# Following an antibody through successive edits against a bacterial YCII-related domain

A tryptophan on a helix is the landmark of this site: a broad aromatic surface with a histidine beside it and a glutamate just after it. Around it lie greasy strand and loop residues, a few exposed charges and a proline-rich loop. The target is a YCII-related domain-containing protein from Bacteria, and the binder is an antibody Fv with a heavy chain (HC) and a light chain (LC). Structures and outcomes alike are computed, not measured: every statement about binding rests on a predicted score for the modelled interface.

Target sequence: MHIADPRQVPAGVFLYTLRPLRLAMLTEGPTPEEQALAGQHWEYSIDLLKRGILSFAGRTTLPDADCFAIAVIRAGSEREADSIMNADPAVAGGVFTAKLYPFQPMLMGEWPAKEIAVSYD

Starting binder: VH: QVHLVQSGSELKKPGASVKVSCKASGYTITDNDMKWVRQAPGQGLEWMGWINAFSGKPAYAQGFTGRFVFSLDTSVDTAFLEISSLKTEDTGIYYCATNRSDPNSLFGSFDLERDVWGRGTLVTVSS VL: QSVLTQPPSASGTPGQSVNISCSGSSSYIKAYKVYWYQQLPGTAPKLLIYRNKKRASGVPDRFSGSKSDTSASLAISGLRSEDEADYYCATVNPWFLSILFGGGTKLTVL

This is the structural model for those sequences.
């Protein structure tokens, strides 16, 4: 087994978190603007997935202040990753706050379903 | 087989309260989130919100904050909708719905194709 | 206030085809999956179509769904008298875990 040089760990893997700016959008319902920006965010995320930039995304399901989502992306630099995160319509439009982290994948298992639910129709 | 049994019709006066029950059968109430939908007479379906089964924390749609309370009683596998300070415009049929388990699905309560609906509870509020 | 607009009524004769539309902005229709429900008088809604075009279990193939960027359509071919019901489109926002229903269409089979 070849142990990779730590200085050669792919600089192109990043994680960012998304958190709702206004908690009431979860507990008392979103405004029409929040709904529209969330739709654009979904389309943006699907586009990143189709382009191979987004490797994994998910969110916690609790309707409270601990709710957050994660996205694991590939980018050529921290600057590029930051640009991808901030171009998200829900981030740019102030529906989600976002924070970027350099990231190293450590372990990965197989998902139980062979057809994961993203349909490109 | 997952089945939801809702309580019977209610006739109430304005200002009273009502508590509609939705008893789970074929699963444990904490396994799947519970959704609530209203249908006023002659009107369409209206999303009211849901209660998270893991935490017992509710989330309400706009227009359903305040007088509407979702809750769970795990000792009897029953979800409840309580409406206080009833108004005549609260008249309608109240449905509960839950998502059936599917070991091949990662989308739980977000996929509507596996929902099971109760038969509805008619609440009539009249002077 | 529904942002998914359906015609309030539709009609057809037995054996014909009918389409029921569901209109909305691309932020709802293009972005999210569309679902269709049938509600027979005095009963709870029953899912017909999920994820734009997939038929729910036990739903005959004369029911079909389609969608464009701002509109979805439920097509019913070979109309039968038992198809007389109310029909609702719906979308789900995966972030807010909320269902958005269309206003409903009453189908009369003449």
């Amino acid at each position: 087994m070849h142990i990779a040089d730590p200085r050669q760990v792919p600089a192109g893997v990043f994680l960012y978190t998304l958190r709702p700016l206004r908690l009431a959008m979860l507990t008392e319902g979103p405004t029409p603007e929040e709904q529209a920006l969330a739709g654009q965010h979904w389309e943006y995320s699907i586009d990143l997935l189709k382009r191979g930039i987004l490797s994994f995304a998910g969110r916690t399901t609790l309707p409270d202040a601990d709710c957050f989502a994660i996205a694991v992306i590939r980018a050529g630099s921290e600057r590029e990753a930051d640009s991808i995160m901030n171009a998200d319509p829900a981030v740019a439009g102030g529906v989600f706050t976002a924070k970027l982290y350099p990231f190293q994948p450590m372990l990965m298992g197989e998902w139980p379903a062979k057809e994961i639910a993203v349909s490109y129709d | 087989q997952v089945h939801l049994v809702q309580s019977g019709s209610e006739l109430k006066k304005p200002g009273a309260s009502v508590k509609v029950s939705c008893k789970a059968s074929g699963y444990t109430i904490t396994d799947n989130d519970m959704k609530w939908v209203r249908q006023a007479p002659g009107q369409g379906l209206e999303w009211m919100g849901w209660i998270n089964a893991f935490s017992g924390k509710p989330a309400y749609a706009q227009g359903f904050t305040g007088r509407f309370v979702f809750s769970l009683d795990t000792s009897v596998d029953t979800a409840f909708l309580e409406i206080s300070s009833l108004k005549t415009e609260d008249t309608g049929i109240y449905y509960c719905a839950t998502n059936r388990s599917d070991p091949n699905s990662l989308f739980g309560s977000f996929d509507l194709e596996r929902d099971v609906w109760g038969r509805g509870t008619l609440v009539t509020v009249s002077s | 206030q529904s942002v998914l607009t359906q015609p309030p009524s539709a009609s057809g004769t037995p054996g014909q085809s009918v389409n029921i539309s569901c209109s909305g902005s691309s932020s709802y229709i293009k972005a999210y999956k569309v679902y269709w429900y049938q509600q027979l008088p005095g009963t709870a809604p029953k899912l017909l179509i999920y994820r734009n075009k997939k038929r729910a279990s036990g739903v005959p193939d004369r029911f079909s769904g389609s969608k464009s960027d701002t509109s979805a359509s439920l097509a019913i071919s070979g109309l039968r008298s038992e198809d007389e019901a109310d029909y609702y489109c719906a979308t789900v926002n995966p972030w807010f875990l909320s269902i958005l229903f269309g206003g409903g269409t009453k189908l009369t089979v003449l």

Residues are numbered sequentially along each chain, not by an antibody scheme. The landmark is target W42, between H41 and E43. In the starting model, LC Y32 and P94 pack on W42, LC W95 reaches H41 and R59, and HC K57 forms a salt bridge with target D64. Each mutant below is built on the incumbent, the best design so far. Try guessing each outcome once the edits are named.

1. The first mutant carries LC Y28N, in CDR-L1, and LC L97F, in CDR-L3. Predicted binding is improved, so both edits are carried forward. Y28 packs on target Q35, on a helix, whereas N28 has no steady contact. L97 packs on strand residue R59, and F97 covers both R59 and loop residue T61. The larger aromatic ring plausibly helps by covering more surface, but the edits arrive together and their effects can't be separated.

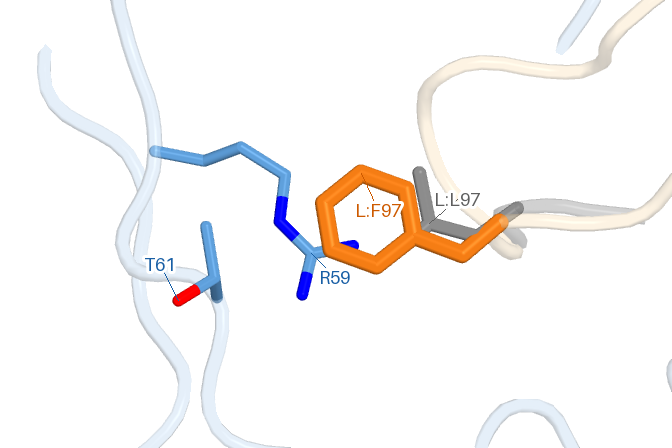
LC L97F beside target R59 and T61, with the old side chain gray, the new one orange and the target's residues blue. In every panel, a dashed line is a polar contact in that particular model; a bond that most other predictions lack is treated as absent in the text.

2. Next come HC S105D, in CDR-H3, and LC K33H, in CDR-L1. The model predicts that this mutant binds better, and it becomes the incumbent. S105 has no steady target contact, while D105 packs on target A113 and K114, in a loop. Nearby, HC D102 gains a salt bridge with K114. LC K33 packs on target Y120, and H33 packs on V118 instead. A likely reason for the gain is the added negative charge near the lysine, though the histidine may contribute too.

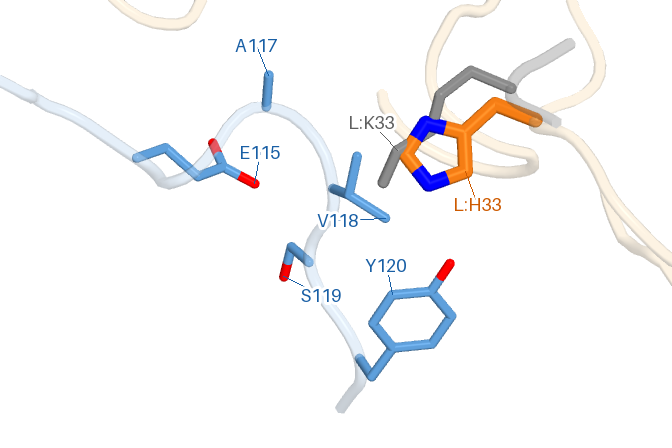
LC K33H near target E115, A117, V118, S119 and Y120.

3. This mutant combines HC D115L, in CDR-H3, with LC A56P, in CDR-L2. The predicted effect is positive, and both edits stay. Yet neither position has a steady target contact, before or after. One edit swaps a charge for a greasy side chain, and the other introduces a more rigid residue, but the contacts do not explain the result.

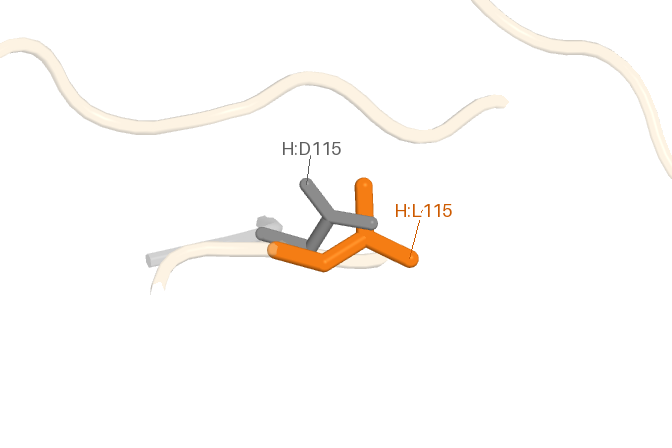
HC D115L, with no target residue close enough to be drawn.

4. Here HC D105A removes the recently added acid, and LC F96W enlarges an aromatic residue in CDR-L3. By the model, the mutant is less likely to bind, so neither edit is kept. D105 hydrogen-bonds to the backbone of K114 and packs on that residue; A105 has no steady contact. The HC D102 salt bridge with K114 disappears as well. W96, by contrast, keeps F96's packing on target M25, L26 and P30, adds A38 and gains a hydrogen bond to the backbone of M25. Losing the charge near K114 is the likelier cause, but the pairing leaves some doubt.

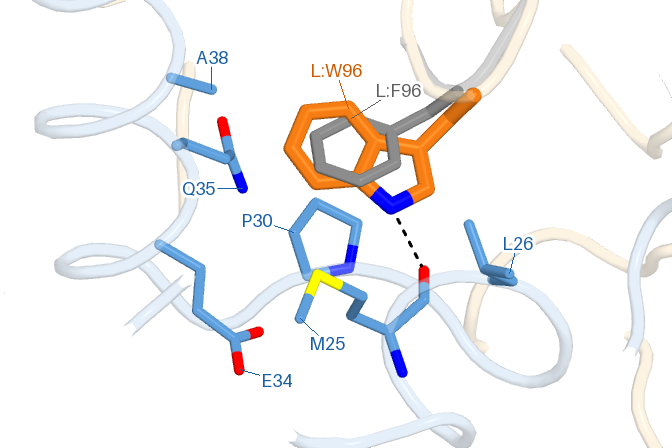
LC F96W among target M25, L26, P30, E34, Q35 and A38.

5. HC L106V trims a side chain in CDR-H3, while LC S27L enlarges one in CDR-L1. Predicted binding is reduced, and the incumbent stands. V106 still packs on target loop residues W111 and P112 and keeps its backbone-to-backbone hydrogen bond with P112. L27 packs on helix residue A36, which S27 only grazes. On paper little is lost, so the listed contacts do not account for the drop.

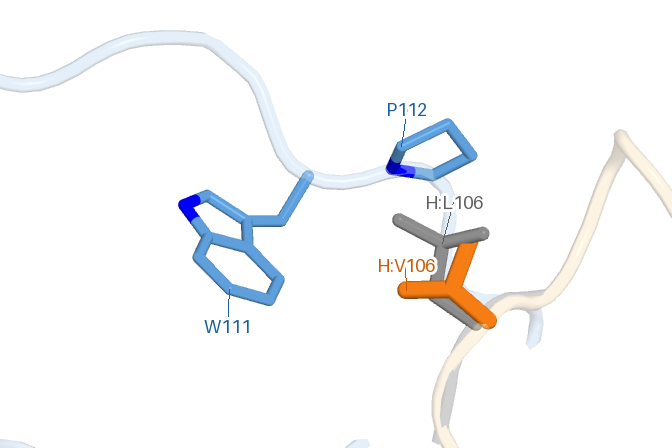
HC L106V against target W111 and P112.

6. The edits are HC D105S and LC Y32F, the second in CDR-L1. This mutant is predicted to bind worse, and both edits are dropped. S105 loses the hydrogen bond and packing at K114, coming only loosely near target E115, and the HC D102 salt bridge is lost again. F32 still packs on W42 and also on G39, but without its hydroxyl it no longer hydrogen-bonds to the G39 backbone. Both edits remove polar contacts, a plausible reason for the decline, though the blame can't be divided.

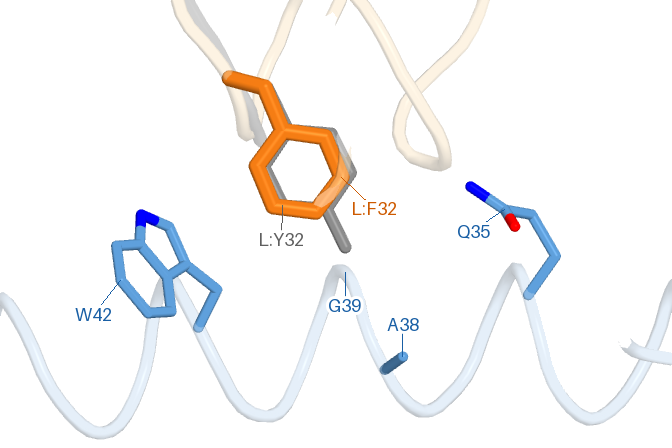
LC Y32F beside target Q35, A38, G39 and W42.

7. In this mutant HC N104S, in CDR-H3, meets LC N93V, in CDR-L3. Predicted binding is essentially unchanged, and the incumbent is retained without either edit. At position 104, asparagine and serine alike only skim target P112, A113 and K114. At position 93, the slight contact moves from A38 to Q35. Elsewhere HC N52 gains a hydrogen bond to T61, and LC W95 packs on L26. Since both edited residues sit at the margin of the interface, a small effect is unsurprising.

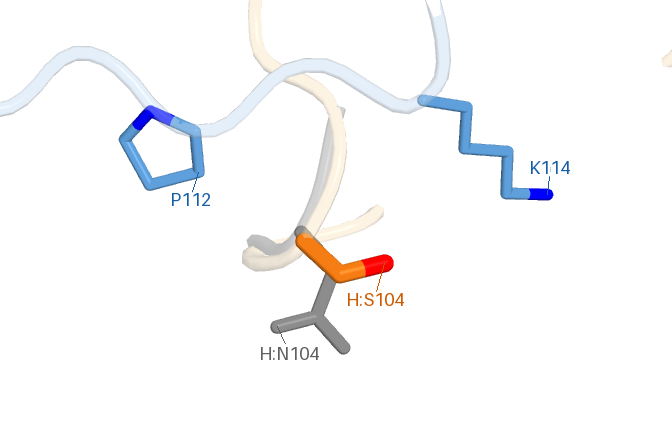
HC N104S near target P112 and K114.

8. Both edits now fall on the heavy chain: K57E in CDR-H2 and F107I in CDR-H3. The predicted effect is negative, and neither is adopted. K57 packs on target P63 and forms a salt bridge with D64; E57 still packs there, but puts a negative charge beside D64. F107 covers target F56, W111, A113 and I116, whereas I107 keeps only A113. Charge reversal and a smaller greasy surface could each weaken the modelled interface, and this mutant can't rank them.

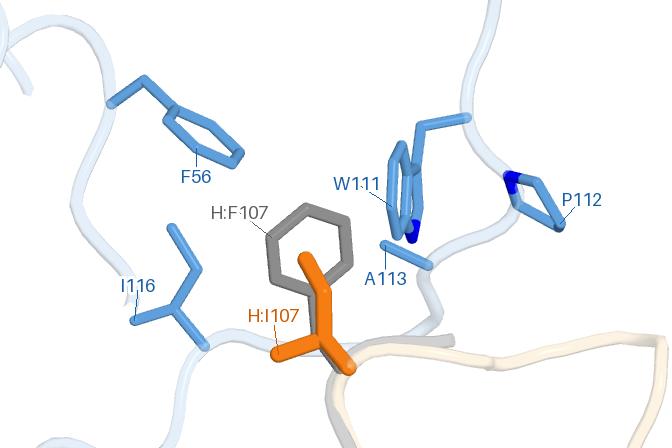
HC F107I among target F56, W111, P112, A113 and I116.

9. Two CDR-L1 edits come together, LC S26Y and LC K30E. The model predicts weaker binding, and the incumbent remains. S26 only grazes target G39, and Y26 makes no steady contact. K30 forms a salt bridge with helix residue E43, which E30 replaces with two like charges close together. That reversal is the more obvious explanation, although the tyrosine's effect isn't tested alone.

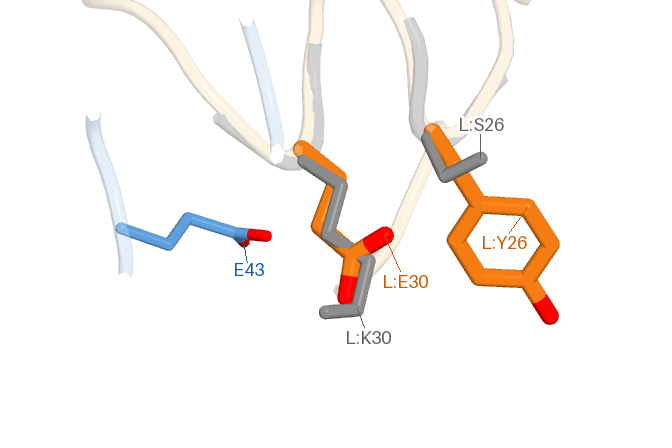
LC K30E and LC S26Y near target E43.

10. LC Y32Q and LC F97K both put non-aromatic side chains where aromatic ones stood. Predicted binding is reduced, and both edits are set aside. Y32 hydrogen-bonds to the G39 backbone and packs on W42; Q32 barely meets either. F97 packs on R59 and T61, while K97 has no steady contact. Lost aromatic packing at both positions fits the result, and a lysine is also an unpromising neighbor for the positively charged R59.

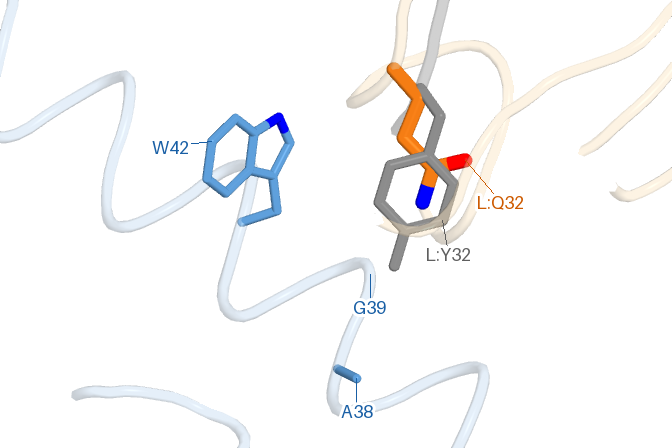
LC Y32Q near target A38, G39 and W42.

11. The next pair is LC A31S, in CDR-L1, and LC N93G, in CDR-L3. By the model this mutant is more likely to bind, and it is the new incumbent with both edits. S31 keeps A31's packing on G39 and E43 and adds a hydrogen bond to E43. G93, like N93, makes only marginal contact. On the heavy chain, W50 and A59 now pack on target T27, while Y60 loses its backbone hydrogen bond with that residue. The serine's new polar contact is a reasonable explanation, but the glycine may share in the gain.

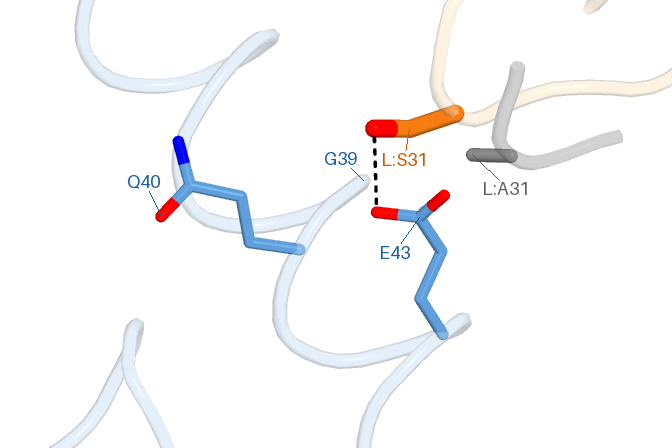
LC A31S beside target G39, Q40 and E43.

12. LC Y32V and LC P94I make up this mutant. Predicted binding is much reduced, and the incumbent stays. Y32 now hydrogen-bonds to the backbone of Q35 and G39 and packs on both; V32 only brushes W42. P94 packs on P30 and A38, while I94 packs on W42. The whole modelled pose shifts, and HC W50 and A59 lose T27. Valine can't replace tyrosine's polar contacts, which may contribute, but the shift prevents a clean assignment.

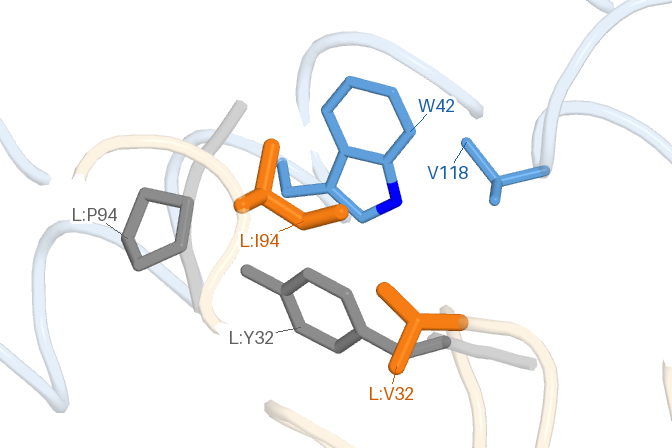
LC P94I and LC Y32V near target W42 and V118, with the old binder laid onto the new pose.

13. HC P103G, in CDR-H3, is paired with LC G93L, in CDR-L3. This mutant is predicted to bind far worse, and neither edit is kept. P103 barely meets target P112, and G103 has no steady contact; at position 93, glycine and leucine both only skim Q35. Farther away, HC W50 and A59 lose T27, while HC Y60 and T65 gain contacts with T27 and E28. The direct contacts at the edited positions do not explain so large a drop.

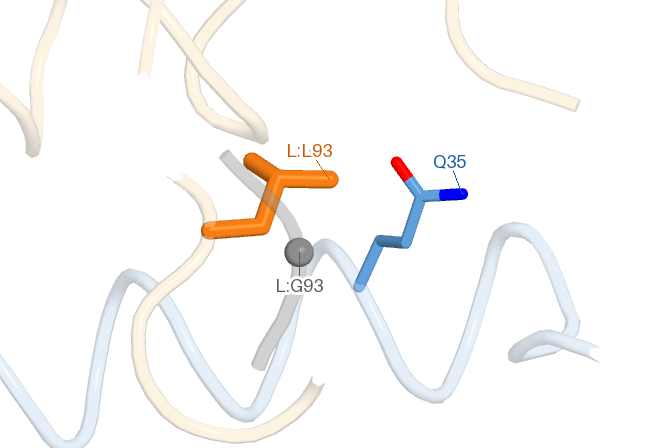
LC G93L beside target Q35.

14. HC L106I reshapes a CDR-H3 side chain, and LC W95F shrinks a CDR-L3 aromatic. The predicted effect is strongly negative, and the incumbent is unchanged. I106 keeps L106's packing on W111 and P112 and its backbone hydrogen bond. W95 packs on target L18, P20, L26, R59, C67, F68, A69 and F96 and hydrogen-bonds to H41. F95 loses the H41 bond and most of that packing, keeping F96 and a backbone hydrogen bond to R59. The smaller ring, with no polar group, is the likelier cause, though the pairing leaves it unproven.

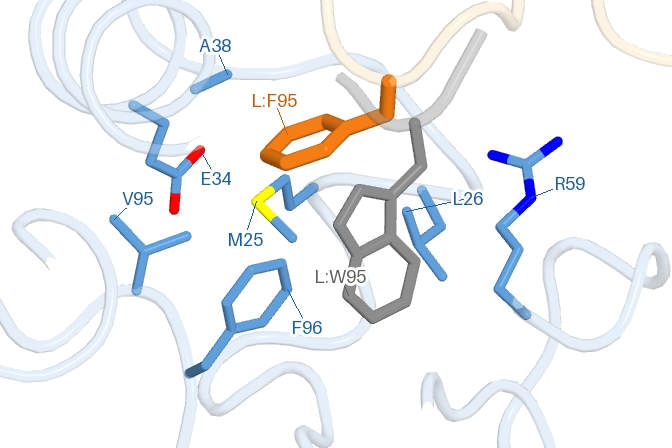
LC W95F among target M25, L26, E34, A38, R59, V95 and F96.

The best design overall is therefore the mutant from paragraph 11, predicted to bind far better than the start. It carries HC S105D and D115L, with LC Y28N, A31S, K33H, A56P, N93G and L97F.

Final binder: VH: QVHLVQSGSELKKPGASVKVSCKASGYTITDNDMKWVRQAPGQGLEWMGWINAFSGKPAYAQGFTGRFVFSLDTSVDTAFLEISSLKTEDTGIYYCATNRSDPNDLFGSFDLERLVWGRGTLVTVSS VL: QSVLTQPPSASGTPGQSVNISCSGSSSNIKSYHVYWYQQLPGTAPKLLIYRNKKRPSGVPDRFSGSKSDTSASLAISGLRSEDEADYYCATVGPWFFSILFGGGTKLTVL

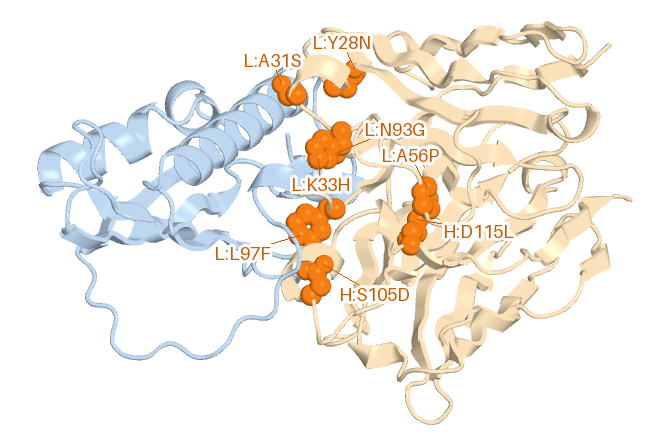
The whole final complex, with the target pale blue, the binder pale orange and the side chains that differ from the start shown as orange spheres.

What does this target want from a binder? The predictions favor a large aromatic at LC 95, where tryptophan fills a greasy pocket and reaches H41, and an aromatic at LC 97, over R59 and T61. They favor tyrosine at LC 32: phenylalanine, glutamine and valine all appear in mutants predicted to be worse, each alongside another edit. HC F107 offers broad packing around W111, and its one replacement, isoleucine, coincides with a loss.

Charge should complement the target. The predictions favor an acid at HC 105 near K114, a lysine at HC 57 facing D64 and a lysine at LC 30 facing E43. Serine at LC 31 adds a polar contact with E43. Reversing the charges at HC 57 or LC 30 is best avoided, as is a lysine at LC 97, close to R59.

Other lessons are less certain. Leucine at HC 106 is the safer choice, although valine and isoleucine keep its contacts. Glycine at LC 93 appears in the best design, valine comes with no predicted change and leucine with a large loss, always beside another edit. The gain with HC D115L and LC A56P is a reminder that contacts alone don't explain every prediction.